Biochemist: The target is a DUF2949 domain-containing protein from Okeania: MEGDRKTTLFLNFLQEELAISAAAISVARKHSEASCGPLPMILWKFGMISLQQLQQIFDWHESYDSNTLCYDRPI

The starting antibody Fv, numbered sequentially along each chain, is: VH: QVQLVQSGAEVKKPGASVKVSCKAFGYTFALHFIHWVRQAPGQGLEWVGWIFPLFGYTNYAQKFQGRVTMTRDTSISTAYMELSRLRSDDTAVYYCARGDNETNALDIWGQGTMVTVSS VL: DIQMTQSPSSVSASVGDRVTIACRASESVGKHLNWYQQRPGKAPQLLIYAASNLHSGVPSRFSGSGSGTDFTLTINSLQPEDFATYYCQQDYGDRPTFGGGTKLEIK

Computed backbone of the complex, before any changes:
């Protein structure tokens, strides 16, 4: 559940915020499953995202972890 | 210069197959999507599918599932589209087009290949 | 699959006119919307990508706007070479789809 939720939100971020094409995401996910490599590094390795977009992905992960801890434990 | 050059016009009978080639020049063929788009006479553009040449991964429009096969030979920078069990409504110009790496917009198009299916 | 609807299907206009062409998606495609120009007897050419960005070499009289489901291509001060058919295309979904086209004819 937690892993599936993060994955769903991450894929939406890639497509909606970073405007990465569905085709690129599809190819990278298929390769990631075959090689067990991390999705952002596969996207970068094959020229599907810029270095700036890779940095935005790292920023997203950092922000998600921070917000999820807050969100998962409301006061 | 970046360009895509396609094979020549084909005339086929119903039930046959056709294989169209698309040779790429001036860029790294393996790292760009190749899309196939067709246009029947007097009609609009219809997406057929794409291939990512590095891995040979494909995706096809639903109406072509089971009839179309997209392949490539990276050693000669060439993509292929094969359409089987041809019928008269497959008569069209078939284009290959390159997808931009980041946006996948179709930024370079081949000249088109006319495929005529008639008895 | 995401359906793309263009309107009008054809338009007559004069050199110097301003023309707008609409494209509507059956569900949100964000900014994943491209525009192509096809002159008679020629392959299509990319005009605009990601809803509003002009492709290299495209004259500034072309502009695109919109996001989500509603998109517009605008051509200011029509030139003789602009009489062509225009297609929108979404690439948000797993399977890209084109609109039906808008034929721009000289009045």
């Amino acid at each position: 559940m937690e892993g599936d939720r993060k994955t769903t939100l991450f894929l939406n971020f890639l497509q909606e915020e970073l405007a990465i094409s569905a085709a690129a995401i599809s190819v990278a996910r298929k390769h990631s499953e075959a090689s067990c490599g991390p999705l952002p590094m596969i996207l970068w390795k094959f020229g599907m995202i810029s270095l700036q977009q890779l940095q935005q992905i790292f920023d997203w992960h950092e922000s998600y972890d921070s917000n999820t801890l807050c969100y998962d434990r409301p006061i | 210069q970046v360009q895509l050059v396609q094979s020549g016009a084909e005339v086929k009978k119903p039930g046959a197959s056709v294989k169209v080639s698309c040779k790429a020049f001036g860029y790294t063929f393996a790292l760009h999507f190749i899309h196939w788009v067709r246009q029947a006479p007097g009609q609009g553009l219809e997406w057929v599918g794409w291939i990512f040449p590095l891995f040979g991964y494909t995706n096809y429009a639903q109406k072509f599932q089971g009839r179309v096969t997209m392949t490539r030979d990276t050693s000669i920078s060439t993509a292929y589209m094969e359409l089987s069990r041809l019928r008269s409504d497959d008569t069209a110009v078939y284009y290959c087009a390159r997808g931009d790496n980041e946006t996948n917009a179709l930024d370079i198009w081949g000249q088109g290949t006319m495929v005529t299916v008639s008895s | 699959d995401i359906q793309m609807t263009q309107s009008p299907s054809s338009v007559s206009a004069s050199v110097g006119d301003r023309v707008t062409i609409a494209c509507r998606a059956s569900e949100s495609v964000g900014k994943h919307l491209n525009w192509y120009q096809q002159r008679p007897g020629k392959a299509p050419q990319l005009l605009i990508y990601a809803a509003s960005n002009l492709h290299s070499g495209v004259p500034s009289r072309f502009s695109g706007s919109g996001s989500g489901t509603d998109f517009t291509l605008t051509i200011n001060s029509l030139q003789p070479e602009d009489f062509a058919t225009y297609y929108c295309q979404q690439d948000y979904g797993d399977r890209p789809t084109f609109g039906g086209g808008t034929k721009l004819e000289i009045k």

Structural biologist: Every structure and binding outcome here is predicted, not measured.

Biochemist: What comes of changing heavy-chain threonine 103 to isoleucine and light-chain aspartate 94 to arginine?

Structural biologist: The originals only graze target Ser21 and Ala22, respectively. This mutant scores level with the start, which remains the baseline. The antibody docks differently, and Arg94 forms a salt bridge with target Asp65, for no net gain.

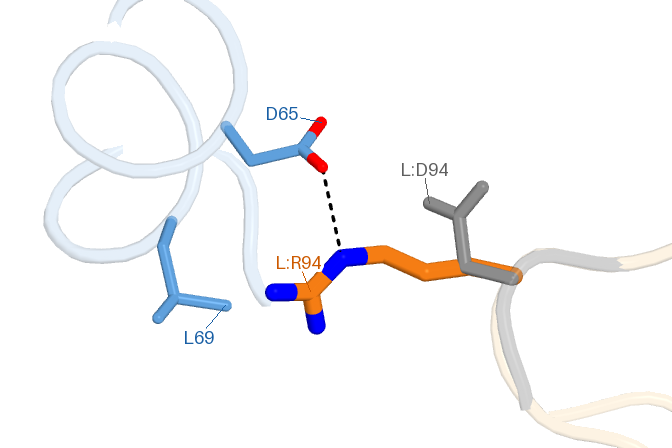
Light-chain aspartate 94 (gray, overlaid on the new pose) to arginine (orange), with target Asp65 and Leu69 (blue). In every panel, a dashed line is a polar contact in that particular model; the description keeps to bonds found in a majority of the models.

Biochemist: And heavy-chain leucine 31 to methionine, with light-chain histidine 32 to isoleucine and glycine 93 to glutamate?

Structural biologist: His32 hydrogen-bonds to the target's Gln15 backbone and contacts Ala19; the others brush target Phe46 and Ala22. The trio is predicted to weaken binding. No reliable pose emerges, though isoleucine's inability to make that bond may contribute.

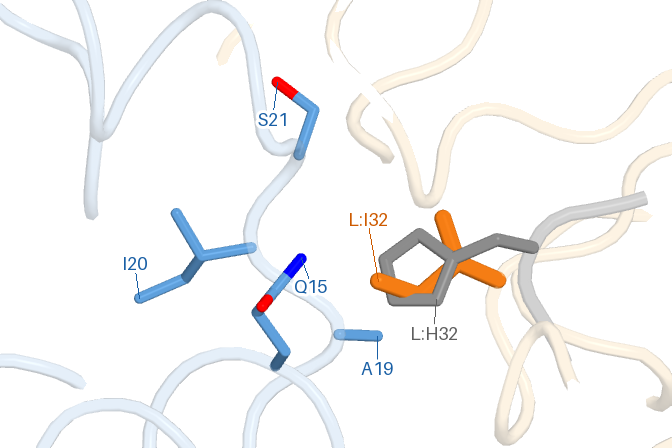
Light-chain histidine 32 to isoleucine, near target Gln15 and Ala19.

Biochemist: What about heavy-chain tryptophan 50 to leucine and threonine 103 to isoleucine?

Structural biologist: Trp50 covers target Ala23 and Val27, while Thr103 skims Ser21. The mutant scores below the baseline and cannot be placed with confidence. Leucine may be too small to replace the broad indole ring.

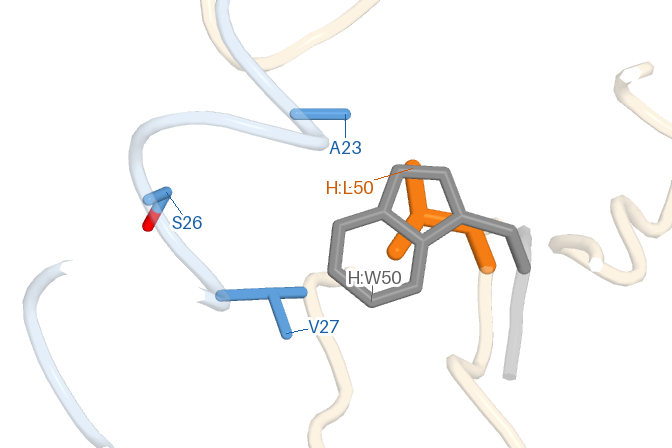
Heavy-chain tryptophan 50 to leucine, near target Ala23, Ser26 and Val27.

Biochemist: Heavy-chain phenylalanine 33 to methionine and phenylalanine 55 to histidine?

Structural biologist: Phe33 rests against target Ala23, Ala24, Val27 and Met48, and Phe55 against Val27, His31 and Phe46. Predicted binding hardly changes, so neither replacement stays. Both new residues reach less of the target, perhaps offset by heavy-chain Phe52 meeting Phe46 and heavy-chain Tyr57 hydrogen-bonding to His31.

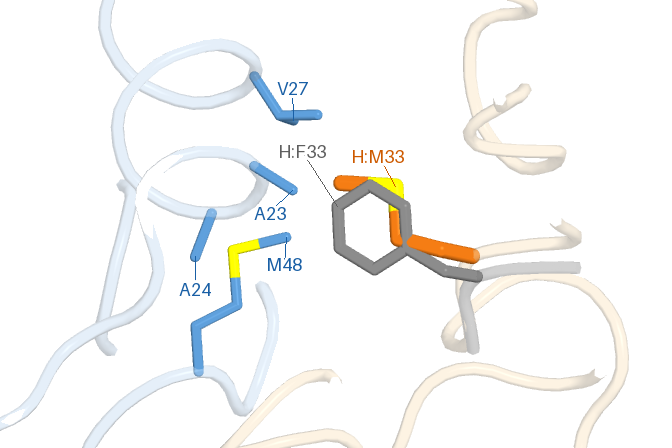
Heavy-chain phenylalanine 33 to methionine, near target Ala23 and Val27.

Biochemist: Suppose only heavy-chain phenylalanine 55 changes, to leucine?

Structural biologist: Replacing that ring beside target Val27, His31 and Phe46 is predicted to strengthen binding greatly, and this becomes the baseline. Leu55 keeps His31 and Phe46, and heavy-chain Phe52 gains Phe46. A compact aliphatic group may fit better, but histidine had the same partners, so contacts alone don't explain the gain.

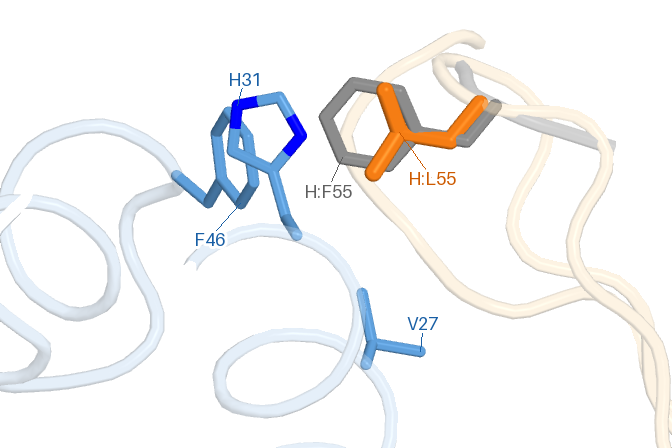
Heavy-chain phenylalanine 55 to leucine, near target Val27, His31 and Phe46.

Biochemist: How does heavy-chain tyrosine 57 to glycine fare?

Structural biologist: Tyr57 lies across Val27, Lys30 and His31 on a target helix. The mutant scores far below the baseline. The pose shifts, with Gly57 making a backbone hydrogen bond to target Phe46, suggesting that the ring helps hold the original orientation.

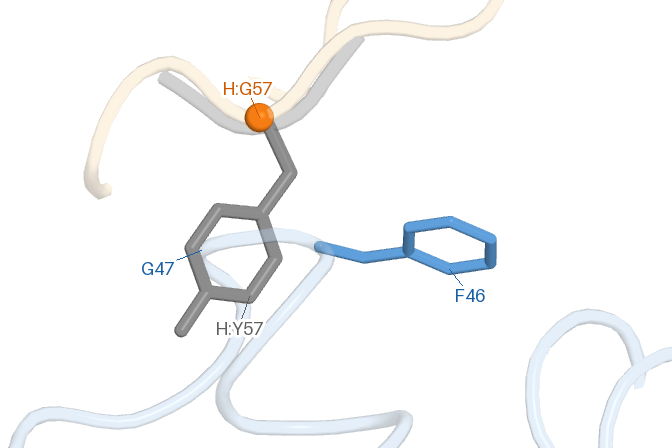
Heavy-chain tyrosine 57 to glycine, overlaid in the new pose, near target Phe46 and Gly47.

Biochemist: And heavy-chain tyrosine 57 to glutamate?

Structural biologist: Trading the same helix contacts for an acid is predicted to destabilize the complex severely. Glu57 reaches target Val27 and forms a salt bridge with Lys30, but loses His31. A charge pair apparently cannot substitute for the ring's coverage.

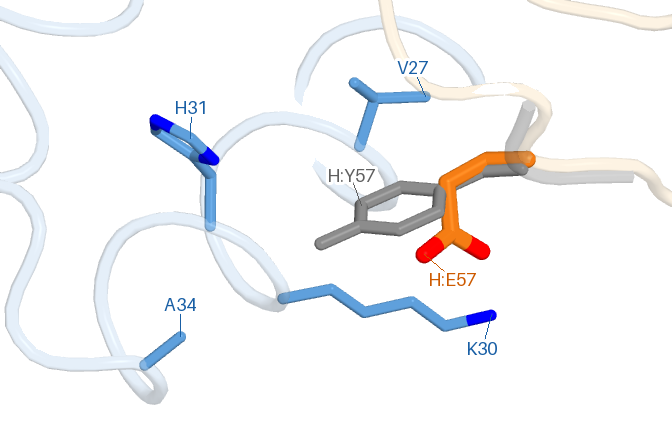
Heavy-chain tyrosine 57 to glutamate, near target Val27, Lys30 and His31.

Biochemist: What of heavy-chain phenylalanine 52 to valine and asparagine 101 to glutamine, plus light-chain tyrosine 92 to serine?

Structural biologist: Phe52 contacts target Val27, Phe46 and Met48, Asn101 meets Gly47, and Tyr92 hydrogen-bonds to Gln15 and Glu16. Together the replacements are predicted to impair binding greatly. There is no dependable pose to inspect, but shrinking two aromatics probably costs packing.

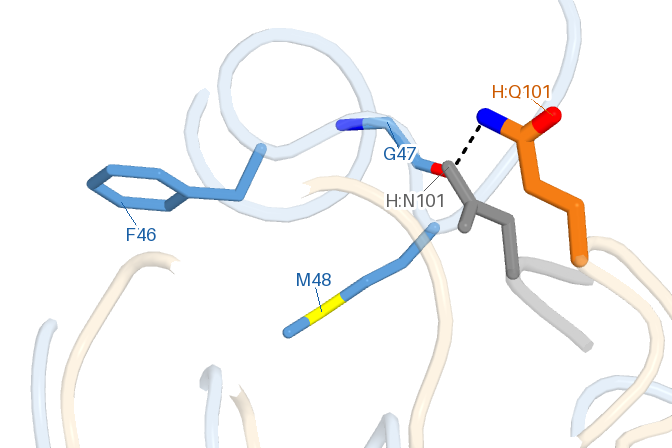
Heavy-chain asparagine 101 to glutamine, near target Phe46, Gly47 and Met48.

Biochemist: Heavy-chain leucine 31 to valine and phenylalanine 33 to leucine?

Structural biologist: Leu31 leans on target Phe46, and Phe33 spans Ala23, Ala24, Val27 and Met48. This pair scores far below the baseline. Both smaller side chains scarcely reach the target, likely leaving its hydrophobic face underfilled despite new contacts at target Ala22 and Ser26.

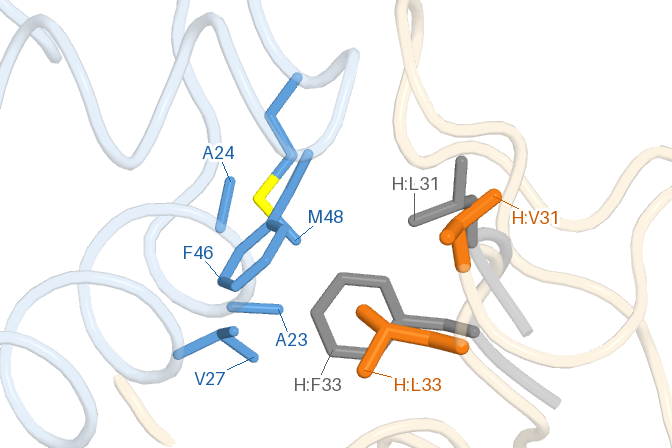
Heavy-chain leucine 31 to valine and phenylalanine 33 to leucine, near target Ala23, Val27 and Phe46.

Biochemist: What about heavy-chain glutamate 102 to asparagine and asparagine 104 to glycine?

Structural biologist: In CDR-H3, Glu102 sits loosely by the target's loops around Ser21 and Met48, and Asn104 contacts Ser21. The pair is predicted to improve binding and joins the baseline. Asn102 hydrogen-bonds to target Gln53 and the Met48 backbone, and its own backbone bonds to Ser21's. Heavy-chain Asn101 gains a bond to the target's Phe46 backbone. A short amide may suit these loops, with Gly104, now barely in contact, perhaps making room.

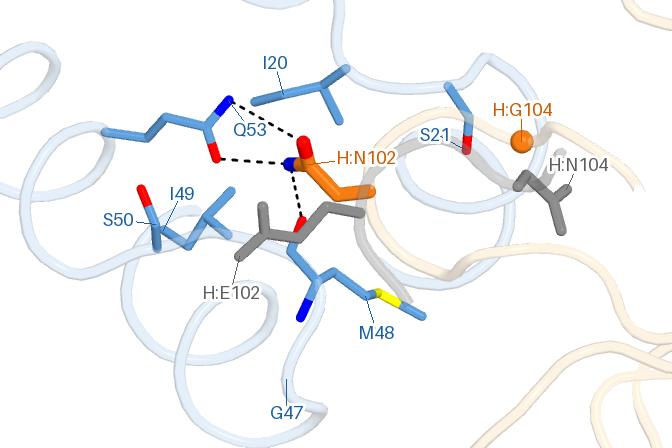
Heavy-chain glutamate 102 to asparagine and asparagine 104 to glycine, near target Ser21, Met48 and Gln53.

Biochemist: And heavy-chain tyrosine 57 to phenylalanine and asparagine 102 to leucine, with light-chain tyrosine 92 to tryptophan?

Structural biologist: Tyr57 covers the target helix, Asn102 makes those loop bonds, and Tyr92 bonds to target Gln15 and Glu16. The combination is predicted to weaken binding. Phe57 keeps its packing, but Leu102 swaps its bonds for contact with target Ile49, and Trp92 loses the Glu16 bond. Those polar losses are plausibly responsible.

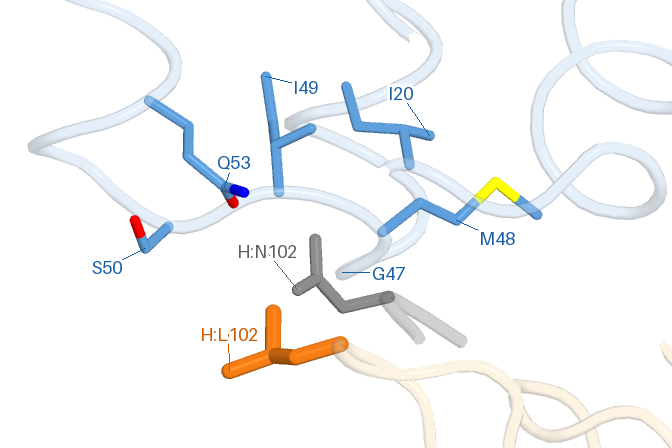
Heavy-chain asparagine 102 to leucine, near target Met48, Ile49 and Gln53.

Biochemist: Heavy-chain leucine 54 to alanine, with light-chain glycine 30 to serine and glycine 93 to threonine?

Structural biologist: Leu54 contacts target Phe46; the glycines graze Glu16 and Ala22, respectively. The set is predicted to stabilize the complex, and all three enter the baseline. Ala54 retains Phe46, Ser30 hydrogen-bonds to Glu16, and Thr93 stays peripheral. Heavy-chain Leu31 regains target Phe46, while light-chain Asp94 meets target Ala22 and bonds to Ser26. The added bonds may help, though no single replacement can be credited.

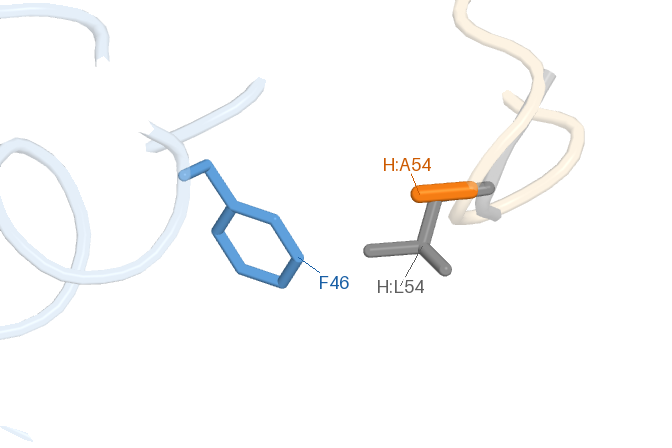
Heavy-chain leucine 54 to alanine, near target Phe46.

Biochemist: How about light-chain histidine 32 to tyrosine?

Structural biologist: His32 contacts target Ala19 and bonds to the Gln15 backbone. The mutant scores about even, so histidine stays. Tyrosine preserves that bond, which may explain the tolerance, although some bonds elsewhere disappear.

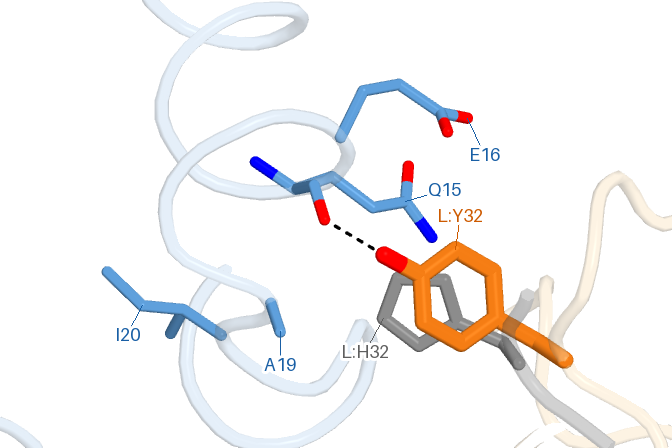
Light-chain histidine 32 to tyrosine, near target Gln15 and Ala19.

Biochemist: Heavy-chain asparagine 102 to aspartate?

Structural biologist: Asn102 links target Ser21, Met48 and Gln53. Predicted binding is essentially unchanged, and the baseline stands. Yet Asp102 loses those bonds and merely skims target Ala19 through Ser21. The contacts don't explain this, and the bonds may matter less than they appear to.

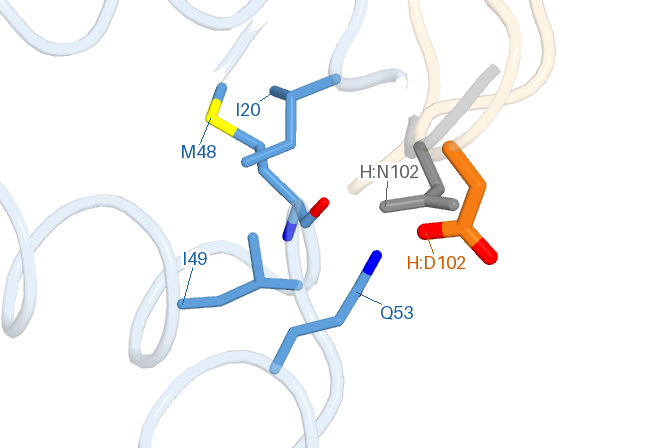
Heavy-chain asparagine 102 to aspartate, near target Ile20, Met48 and Gln53.

Biochemist: And heavy-chain tyrosine 57 to threonine?

Structural biologist: Tyr57 spans target Val27, Lys30 and His31, now also hydrogen-bonding to His31. The replacement is predicted to impair binding. Thr57 retains only Val27, probably being too short to reach along the helix.

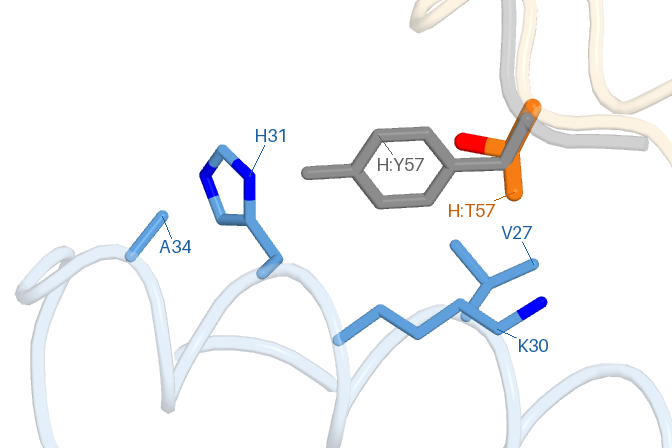
Heavy-chain tyrosine 57 to threonine, near target Val27, Lys30 and His31.

Biochemist: Which design is best overall?

Structural biologist: The one with heavy-chain Ala54, Leu55, Asn102 and Gly104 and light-chain Ser30 and Thr93. It scores far above the start, with a confidently predicted interface: VH: QVQLVQSGAEVKKPGASVKVSCKAFGYTFALHFIHWVRQAPGQGLEWVGWIFPALGYTNYAQKFQGRVTMTRDTSISTAYMELSRLRSDDTAVYYCARGDNNTGALDIWGQGTMVTVSS VL: DIQMTQSPSSVSASVGDRVTIACRASESVSKHLNWYQQRPGKAPQLLIYAASNLHSGVPSRFSGSGSGTDFTLTINSLQPEDFATYYCQQDYTDRPTFGGGTKLEIK

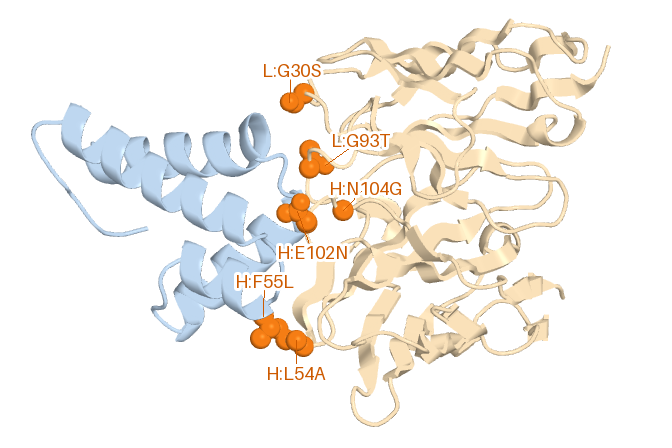
The whole complex, with the target pale blue, the antibody pale orange and replaced side chains as orange spheres.

Biochemist: So what does this target want?

Structural biologist: The predictions favor heavy-chain aromatics at 33, 50, 52 and 57 over the target's Ala23-to-His31 helix, Phe46 and Met48, with leucine at heavy-chain 55. Around that core they favor polar partners: light-chain Ser30, Tyr92 and histidine or tyrosine 32 for target Gln15 and Glu16, and a short asparagine or aspartate at heavy-chain 102 beside the target's loops. They disfavor small or acidic residues at heavy-chain 57 and, on evidence from combined replacements, leucine at heavy-chain 102 or shrinking the other core aromatics to leucine or valine.